# Substitutions in a minibinder against a Staphylococcus YueH-like protein

The target is a YueH-like family protein from Staphylococcus.

Target sequence: MNIKQLSINDEIVNVYLYISEDKNQIMLAIPDIFWSIELDLNMDSNDVKEELVMQLFAFIEENEAIKIASNLTNWIVNDFKGDQ

Starting binder: SNLSDKKAAAAFIAAHARGNGYTDGSDELAEATKLFEKGIDVDEAIKAFIEYAKRIGDPKYKRALSILESA

Modelled complex:
């Protein structure tokens, strides 16, 4: 549950997730690309995706960043919050 | 907090350290992470992450430290 896998540049990497006890915050880490973030779960899903793209863009290529941001956003929406 | 939460906190500490150029001790963190993932010397690995995060003193580690220090 707290560990998922993604393909980034044709390599499988671990994505680590933590939900705060009050369910207001999510912590994400992808050590293999030196990337981490804390996000407010009260953000709507479009804002989550845009923030993820922006933060990933500095670490990986733009097309990969958009792909990974979409995957991460779907996990957050489906596993930890409803449609907002 | 459970062990899965502590793994996420440790991963956050390691990922953030490397992403921000805290290169001292990055090999130590990689080794601690490897032990943690194998379930070997988990308490020792947790202590290593706590000591590293406190030494660096980055405010962004506050939640990760709270998770690692929880019973």
């Amino acid at each position: 549950m707290n560990i998922k896998q993604l393909s980034i540049n044709d390599e499988i990497v671990n994505v680590y997730l933590y939900i705060s006890e009050d369910k207001n915050q999510i912590m994400l880490a992808i050590p293999d690309i030196f990337w981490s973030i804390e996000l407010d779960l009260n953000m709507d899903s479009n804002d989550v995706k845009e923030e993820l793209v922006m933060q990933l863009f500095a670490f990986i290529e733009e097309n990969e960043a958009i792909k990974i941001a979409s995957n991460l956003t779907n996990w957050i929406v489906n596993d930890f919050k409803g449609d907002q | 907090s459970n062990l899965s939460d502590k793994k996420a906190a440790a991963a956050f500490i390691a990922a953030h350290a490397r992403g921000n150029g805290y290169t001292d001790g990055s090999d130590e963190l990689a080794e601690a992470t490897k032990l943690f993932e194998k379930g070997i010397d988990v308490d020792e690995a947790i202590k290593a992450f706590i000591e590293y995060a406190k030494r660096i003193g980055d405010p962004k580690y506050k939640r990760a430290l709270s998770i690692l220090e929880s019973a």

Every structure and every effect on binding described here is a computational prediction, not a measurement.

## 1. A8Y+A15M

In the prediction, this pair seems to hurt binding badly, so the starting design remains the baseline. Both positions are in the binder's helix 1, where Ala8 grazes target Tyr16, Leu17, Tyr18 and Met27, and Ala15 rests against target Pro31. The mutant cannot be placed reliably on the target. Crowding by the larger side chains is plausible, but either substitution could be responsible.

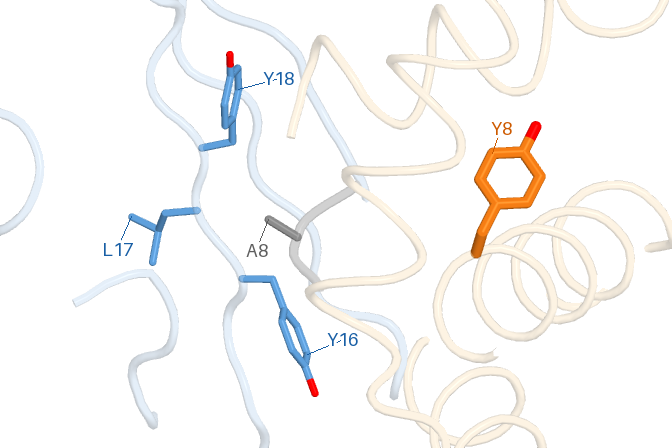
A8Y overlaid on the earlier design's pose, with the old side chain in gray, the new one in orange, and target Tyr16, Leu17 and Tyr18 in blue. The close-ups each come from a single predicted structure, whose polar contacts are dashed; some don't hold up in repeat predictions, and the text doesn't count them.

## 2. H16I

With H16I built into helix 1, the target is expected to find the binder a much looser partner. Binder His16 only brushes target Ser36, yet isoleucine leaves no dependable binding mode. The ring's shape or polarity may matter, though so light a contact does not explain the size of the loss.

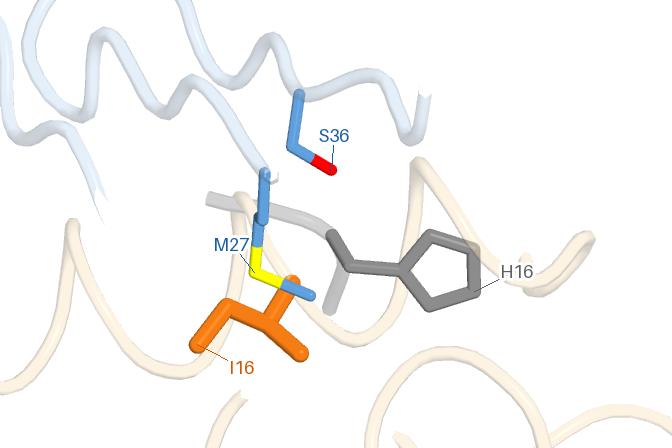
H16I with target Met27 and Ser36.

## 3. K7V+F12L

This mutant is predicted to engage the target less strongly than the baseline does. In helix 1, Val7 sits more firmly on target Tyr16 than lysine does, and Leu12 keeps phenylalanine's contacts with target Met27 and Ser36. Elsewhere, binder Ile67 reaches target Met27, while binder Ser4 loses its hydrogen bond to target Asn2. The cost could come from the missing aromatic ring or from valine's poor fit in helices.

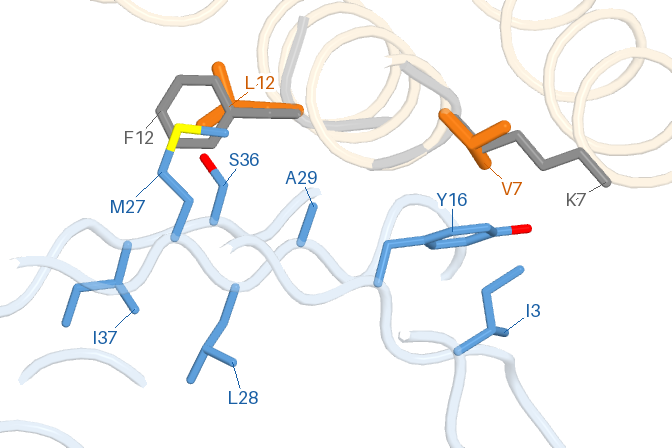
K7V and F12L with target residues including Tyr16, Met27, Ser36 and Ile37.

## 4. D5W

With D5W present, the binder's modelled hold loosens sharply. Asp5, early in helix 1, hydrogen-bonds to target Asn2 and lies against target Tyr18, whereas the tryptophan version finds no convincing position. A bulky indole may not fit where the short carboxylate does.

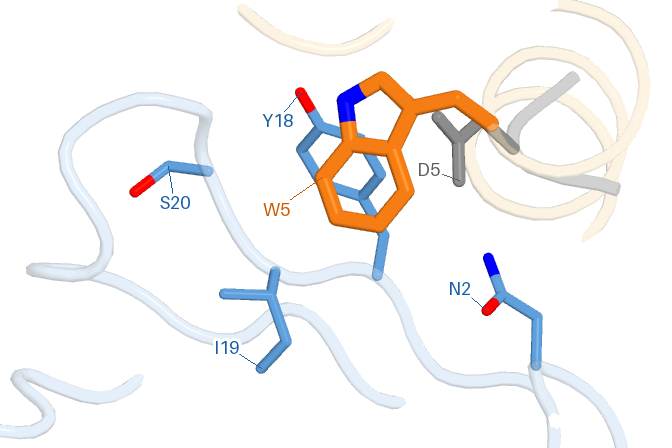
D5W overlaid on the earlier design's pose, with target Asn2, Tyr18, Ile19 and Ser20.

## 5. F12Y

F12Y seems to help predicted binding, and this mutant becomes the baseline. Binder Tyr12 keeps the contacts with target Met27 and Ser36 and adds Ile37, while binder Ala15 picks up target Phe34. A broad aromatic side chain appears to suit these target strands. No hydrogen bond is seen for the new hydroxyl, so the gain may come from packing.

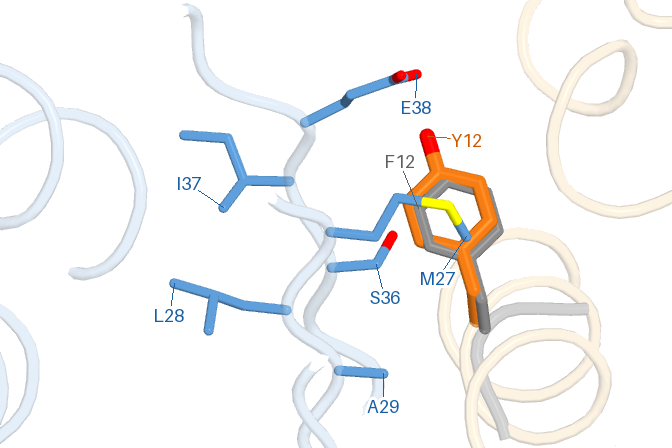
F12Y with target residues including Met27, Ser36, Ile37 and Glu38.

## 6. A8M

Put A8M into the binder and it becomes a far looser partner in the model. Ala8 lightly contacts target Asn2, Tyr16, Leu17 and Tyr18, while Met8 presses against target Met1, Tyr16, Tyr18 and Met27. Fuller contact need not mean a better fit: my reading is that helix 1 passes close to the target here, and a long side chain disturbs its seating.

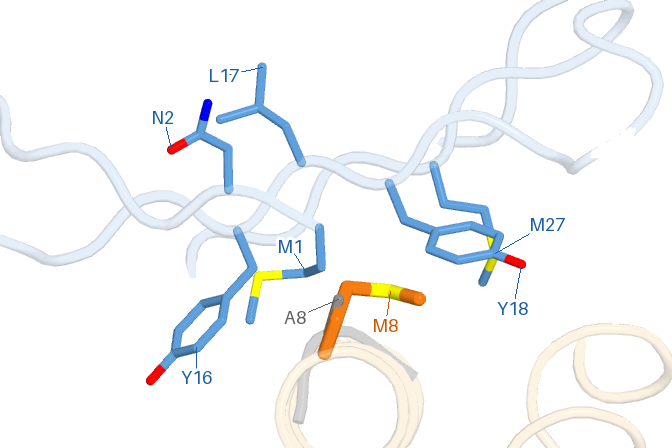
A8M with target residues including Met1, Tyr16, Tyr18 and Met27.

## 7. K7Y

The K7Y mutant is computed to bind less strongly than the baseline. Lysine and tyrosine at this helix 1 position both just skim target Tyr16, so the new ring gains no substantial aromatic packing. Losing lysine's charge or helix preference may matter, but the contacts leave the cause open.

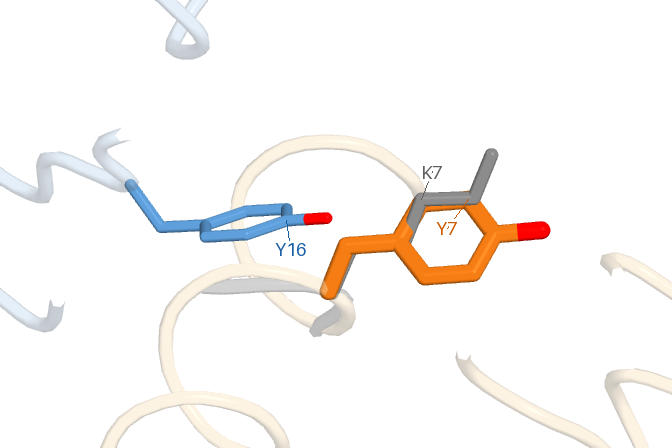
K7Y beside target Tyr16.

## 8. S4T

With S4T, the predicted hold stays about the same, and the baseline keeps serine. Both side chains lie against target Asn2 from the start of helix 1. Thr4 also shows a backbone hydrogen bond to that residue, which brings no clear benefit. Either small hydroxyl residue appears acceptable.

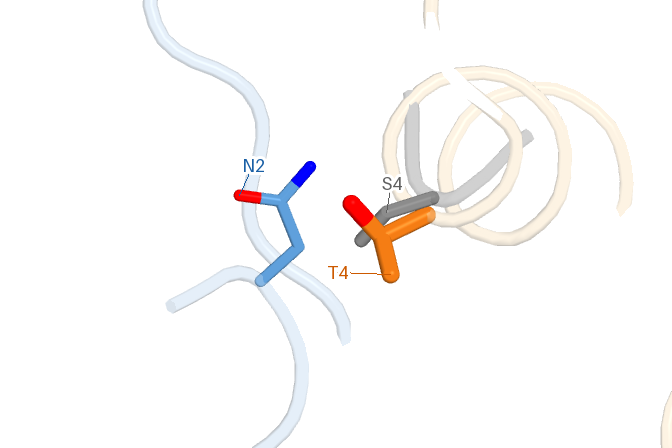
S4T beside target Asn2.

## 9. A64W

A64W looks very damaging to modelled binding. Ala64, in binder helix 4, makes only glancing contact with target Met27, and the mutant yields no trustworthy complex. Tryptophan often pairs well with methionine, but there may be no room for it, either at the interface or within the binder.

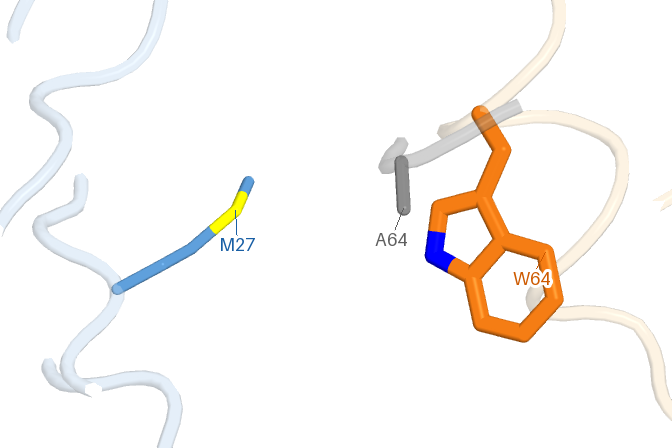
A64W beside target Met27.

## 10. D5L+Y12R

These two helix 1 substitutions are expected to make a much looser partner. In the baseline, Asp5 hydrogen-bonds to target Asn2 and contacts Tyr18, while Tyr12 covers target Met27, Ser36 and Ile37. The mutant's placement is uncertain. Putting a charge on that largely nonpolar patch could be costly, as could replacing the small polar Asp5, and the two effects cannot be separated.

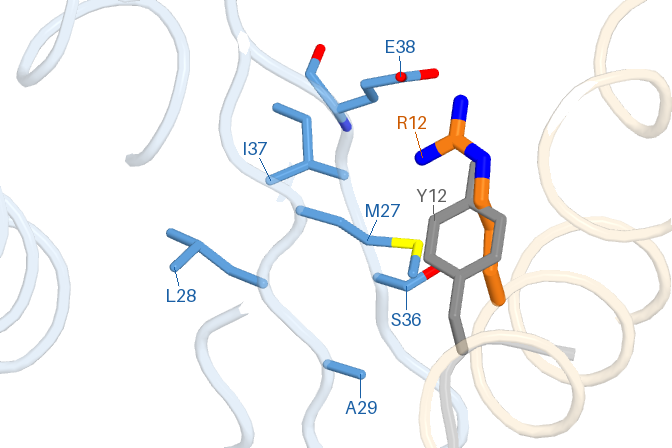
Y12R with target residues including Met27, Ser36, Ile37 and Glu38.

## 11. Y12F+T33L

This mutant is predicted to engage the target more strongly than the baseline, and both substitutions carry forward. Binder Phe12 keeps tyrosine's contacts with target Met27, Ser36 and Ile37. In helix 2, Thr33 has no consistent target contact, but Leu33 settles against target Pro31, and binder Glu37 now meets target Tyr16.

Because Y12F restores the original residue, this design differs from the start only by T33L, so leucine earns the credit for the gain over the start. It probably gives the proline ring in that target loop a nonpolar partner. Whether Phe12 or Tyr12 is better alongside Leu33 is untested.

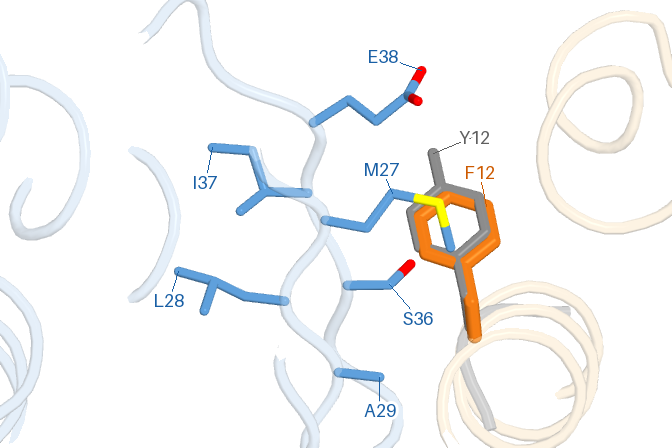
Y12F with target residues including Met27, Ser36, Ile37 and Glu38.

## 12. F12M

With F12M in place, the computed hold loosens. Binder Met12 keeps target Met27 but gives up Ser36 and Ile37. In helix 4, Arg63 also trades packing against target Met27 for packing against Glu38. A flexible chain apparently cannot span the two target strands as a flat ring does, even though both are hydrophobic.

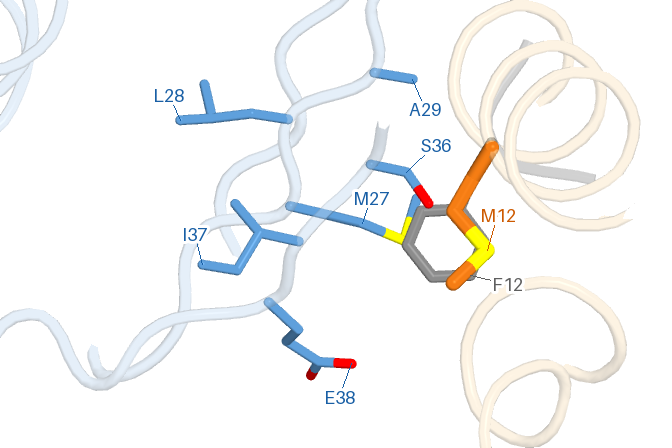
F12M with target residues including Met27, Ser36, Ile37 and Glu38.

## 13. D5M+A11I

This pair seems to hurt predicted binding severely. In the baseline's helix 1, Asp5 hydrogen-bonds to target Asn2 and leans on Tyr18, and Ala11 sits against target Tyr16. The mutant has no well-defined docking arrangement. Branched isoleucine might crowd Tyr16, and methionine lacks aspartate's polar group, but neither can be blamed individually.

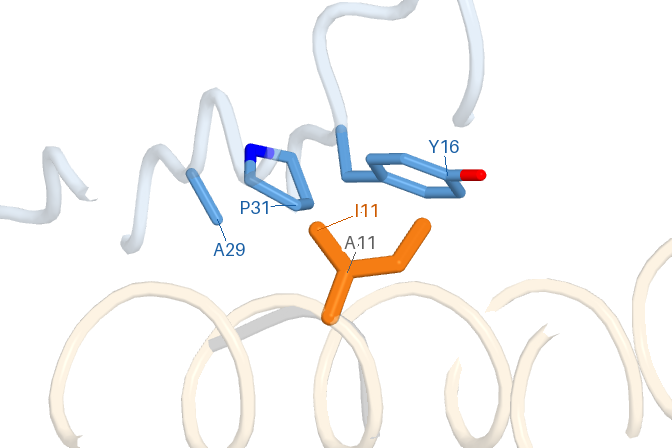
A11I overlaid on the earlier design's pose, with target Tyr16, Ala29 and Pro31.

## 14. A14Y

Add A14Y and the target is expected to find the binder a tighter partner, making this the new baseline. Ala14 in helix 1 has no lasting target contact, whereas Tyr14 reaches target Pro31 and Phe34. Binder Ala15 loses its own contact with Pro31. The tyrosine likely more than compensates, since aromatic rings fit well against both proline and phenylalanine.

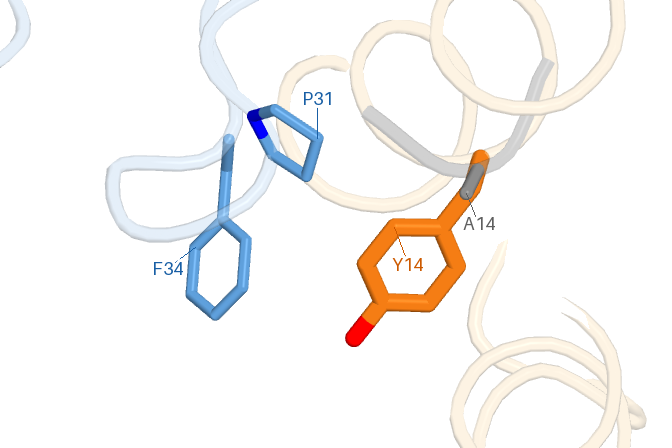
A14Y with target Pro31 and Phe34.

## 15. G19L

In the model, the G19L mutant engages the target far less strongly than the baseline. Gly19, late in helix 1, lies just within reach of target Phe34 and Phe59. Leucine makes fuller contact with Phe59, but binder Phe12 loses target Ile37 and binder Arg63 loses target Met27. The added bulk may shift the binder, or the backbone may need glycine's flexibility here.

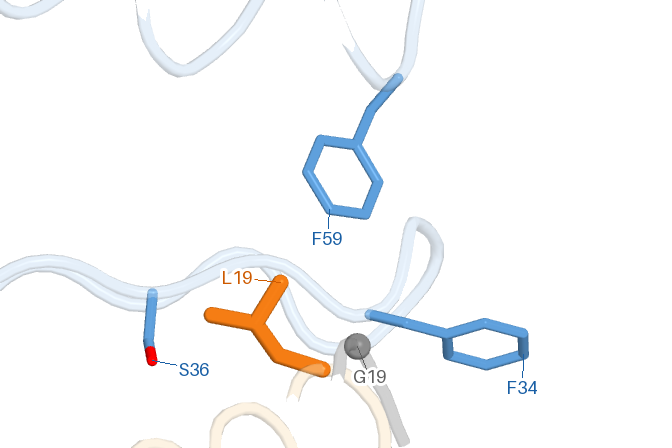
G19L with target Phe34, Ser36 and Phe59.

## 16. D5S

With D5S, the binder's predicted hold is essentially unchanged, and Asp5 stays. In this baseline Asp5 contacts target Tyr18 without the earlier hydrogen bond to target Asn2, and serine does the same. The negative charge therefore seems dispensable. Taken with D5W, this suggests that a small polar residue suits the position.

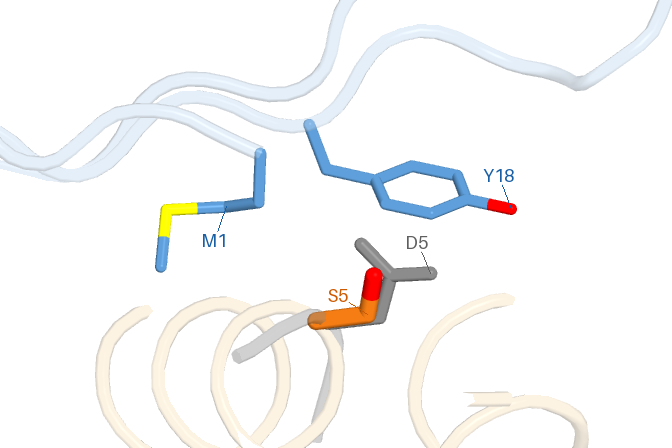
D5S with target Met1 and Tyr18.

## The best design and what the target wants

The best design is the starting binder with A14Y+T33L. It is predicted to bind far better than the start, with a confidently modelled interface.

Final sequence: SNLSDKKAAAAFIYAHARGNGYTDGSDELAEALKLFEKGIDVDEAIKAFIEYAKRIGDPKYKRALSILESA

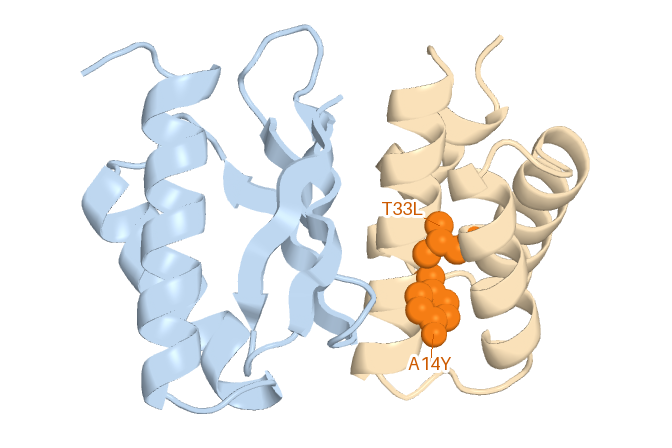
The whole final complex, with the target in pale blue, the binder in pale orange, and side chains that differ from the start as orange spheres.

The predictions favor an aromatic ring, phenylalanine or tyrosine, at binder position 12, lying across target Met27 and the strand from Ser36 to Glu38. They also favor covering target Pro31 and Phe34 with nonpolar surface: binder Tyr14 meets both, Leu33 meets Pro31, and Ala15 and Arg18 meet Phe34.

Other binder residues complete the interface, though none of these is varied here. Glu37 hydrogen-bonds to target Tyr16, Arg63 forms a salt bridge with target Glu38, and both Arg63 and Ile67 rest on target Tyr18 and Met27.

Where the binder already lies close to the target, the predictions favor small residues: serine or threonine at 4, aspartate or serine at 5, alanine at 8 and 64, and glycine at 19. Keeping Ala11 and Ala15 is prudent, although that evidence comes only from double mutants. The predictions argue against tyrosine at 7, methionine at 12, isoleucine at 16, and bulky side chains at 5, 8, 19 or 64. Large side chains are better placed at 14 and 33, where the original residues fall short of the target.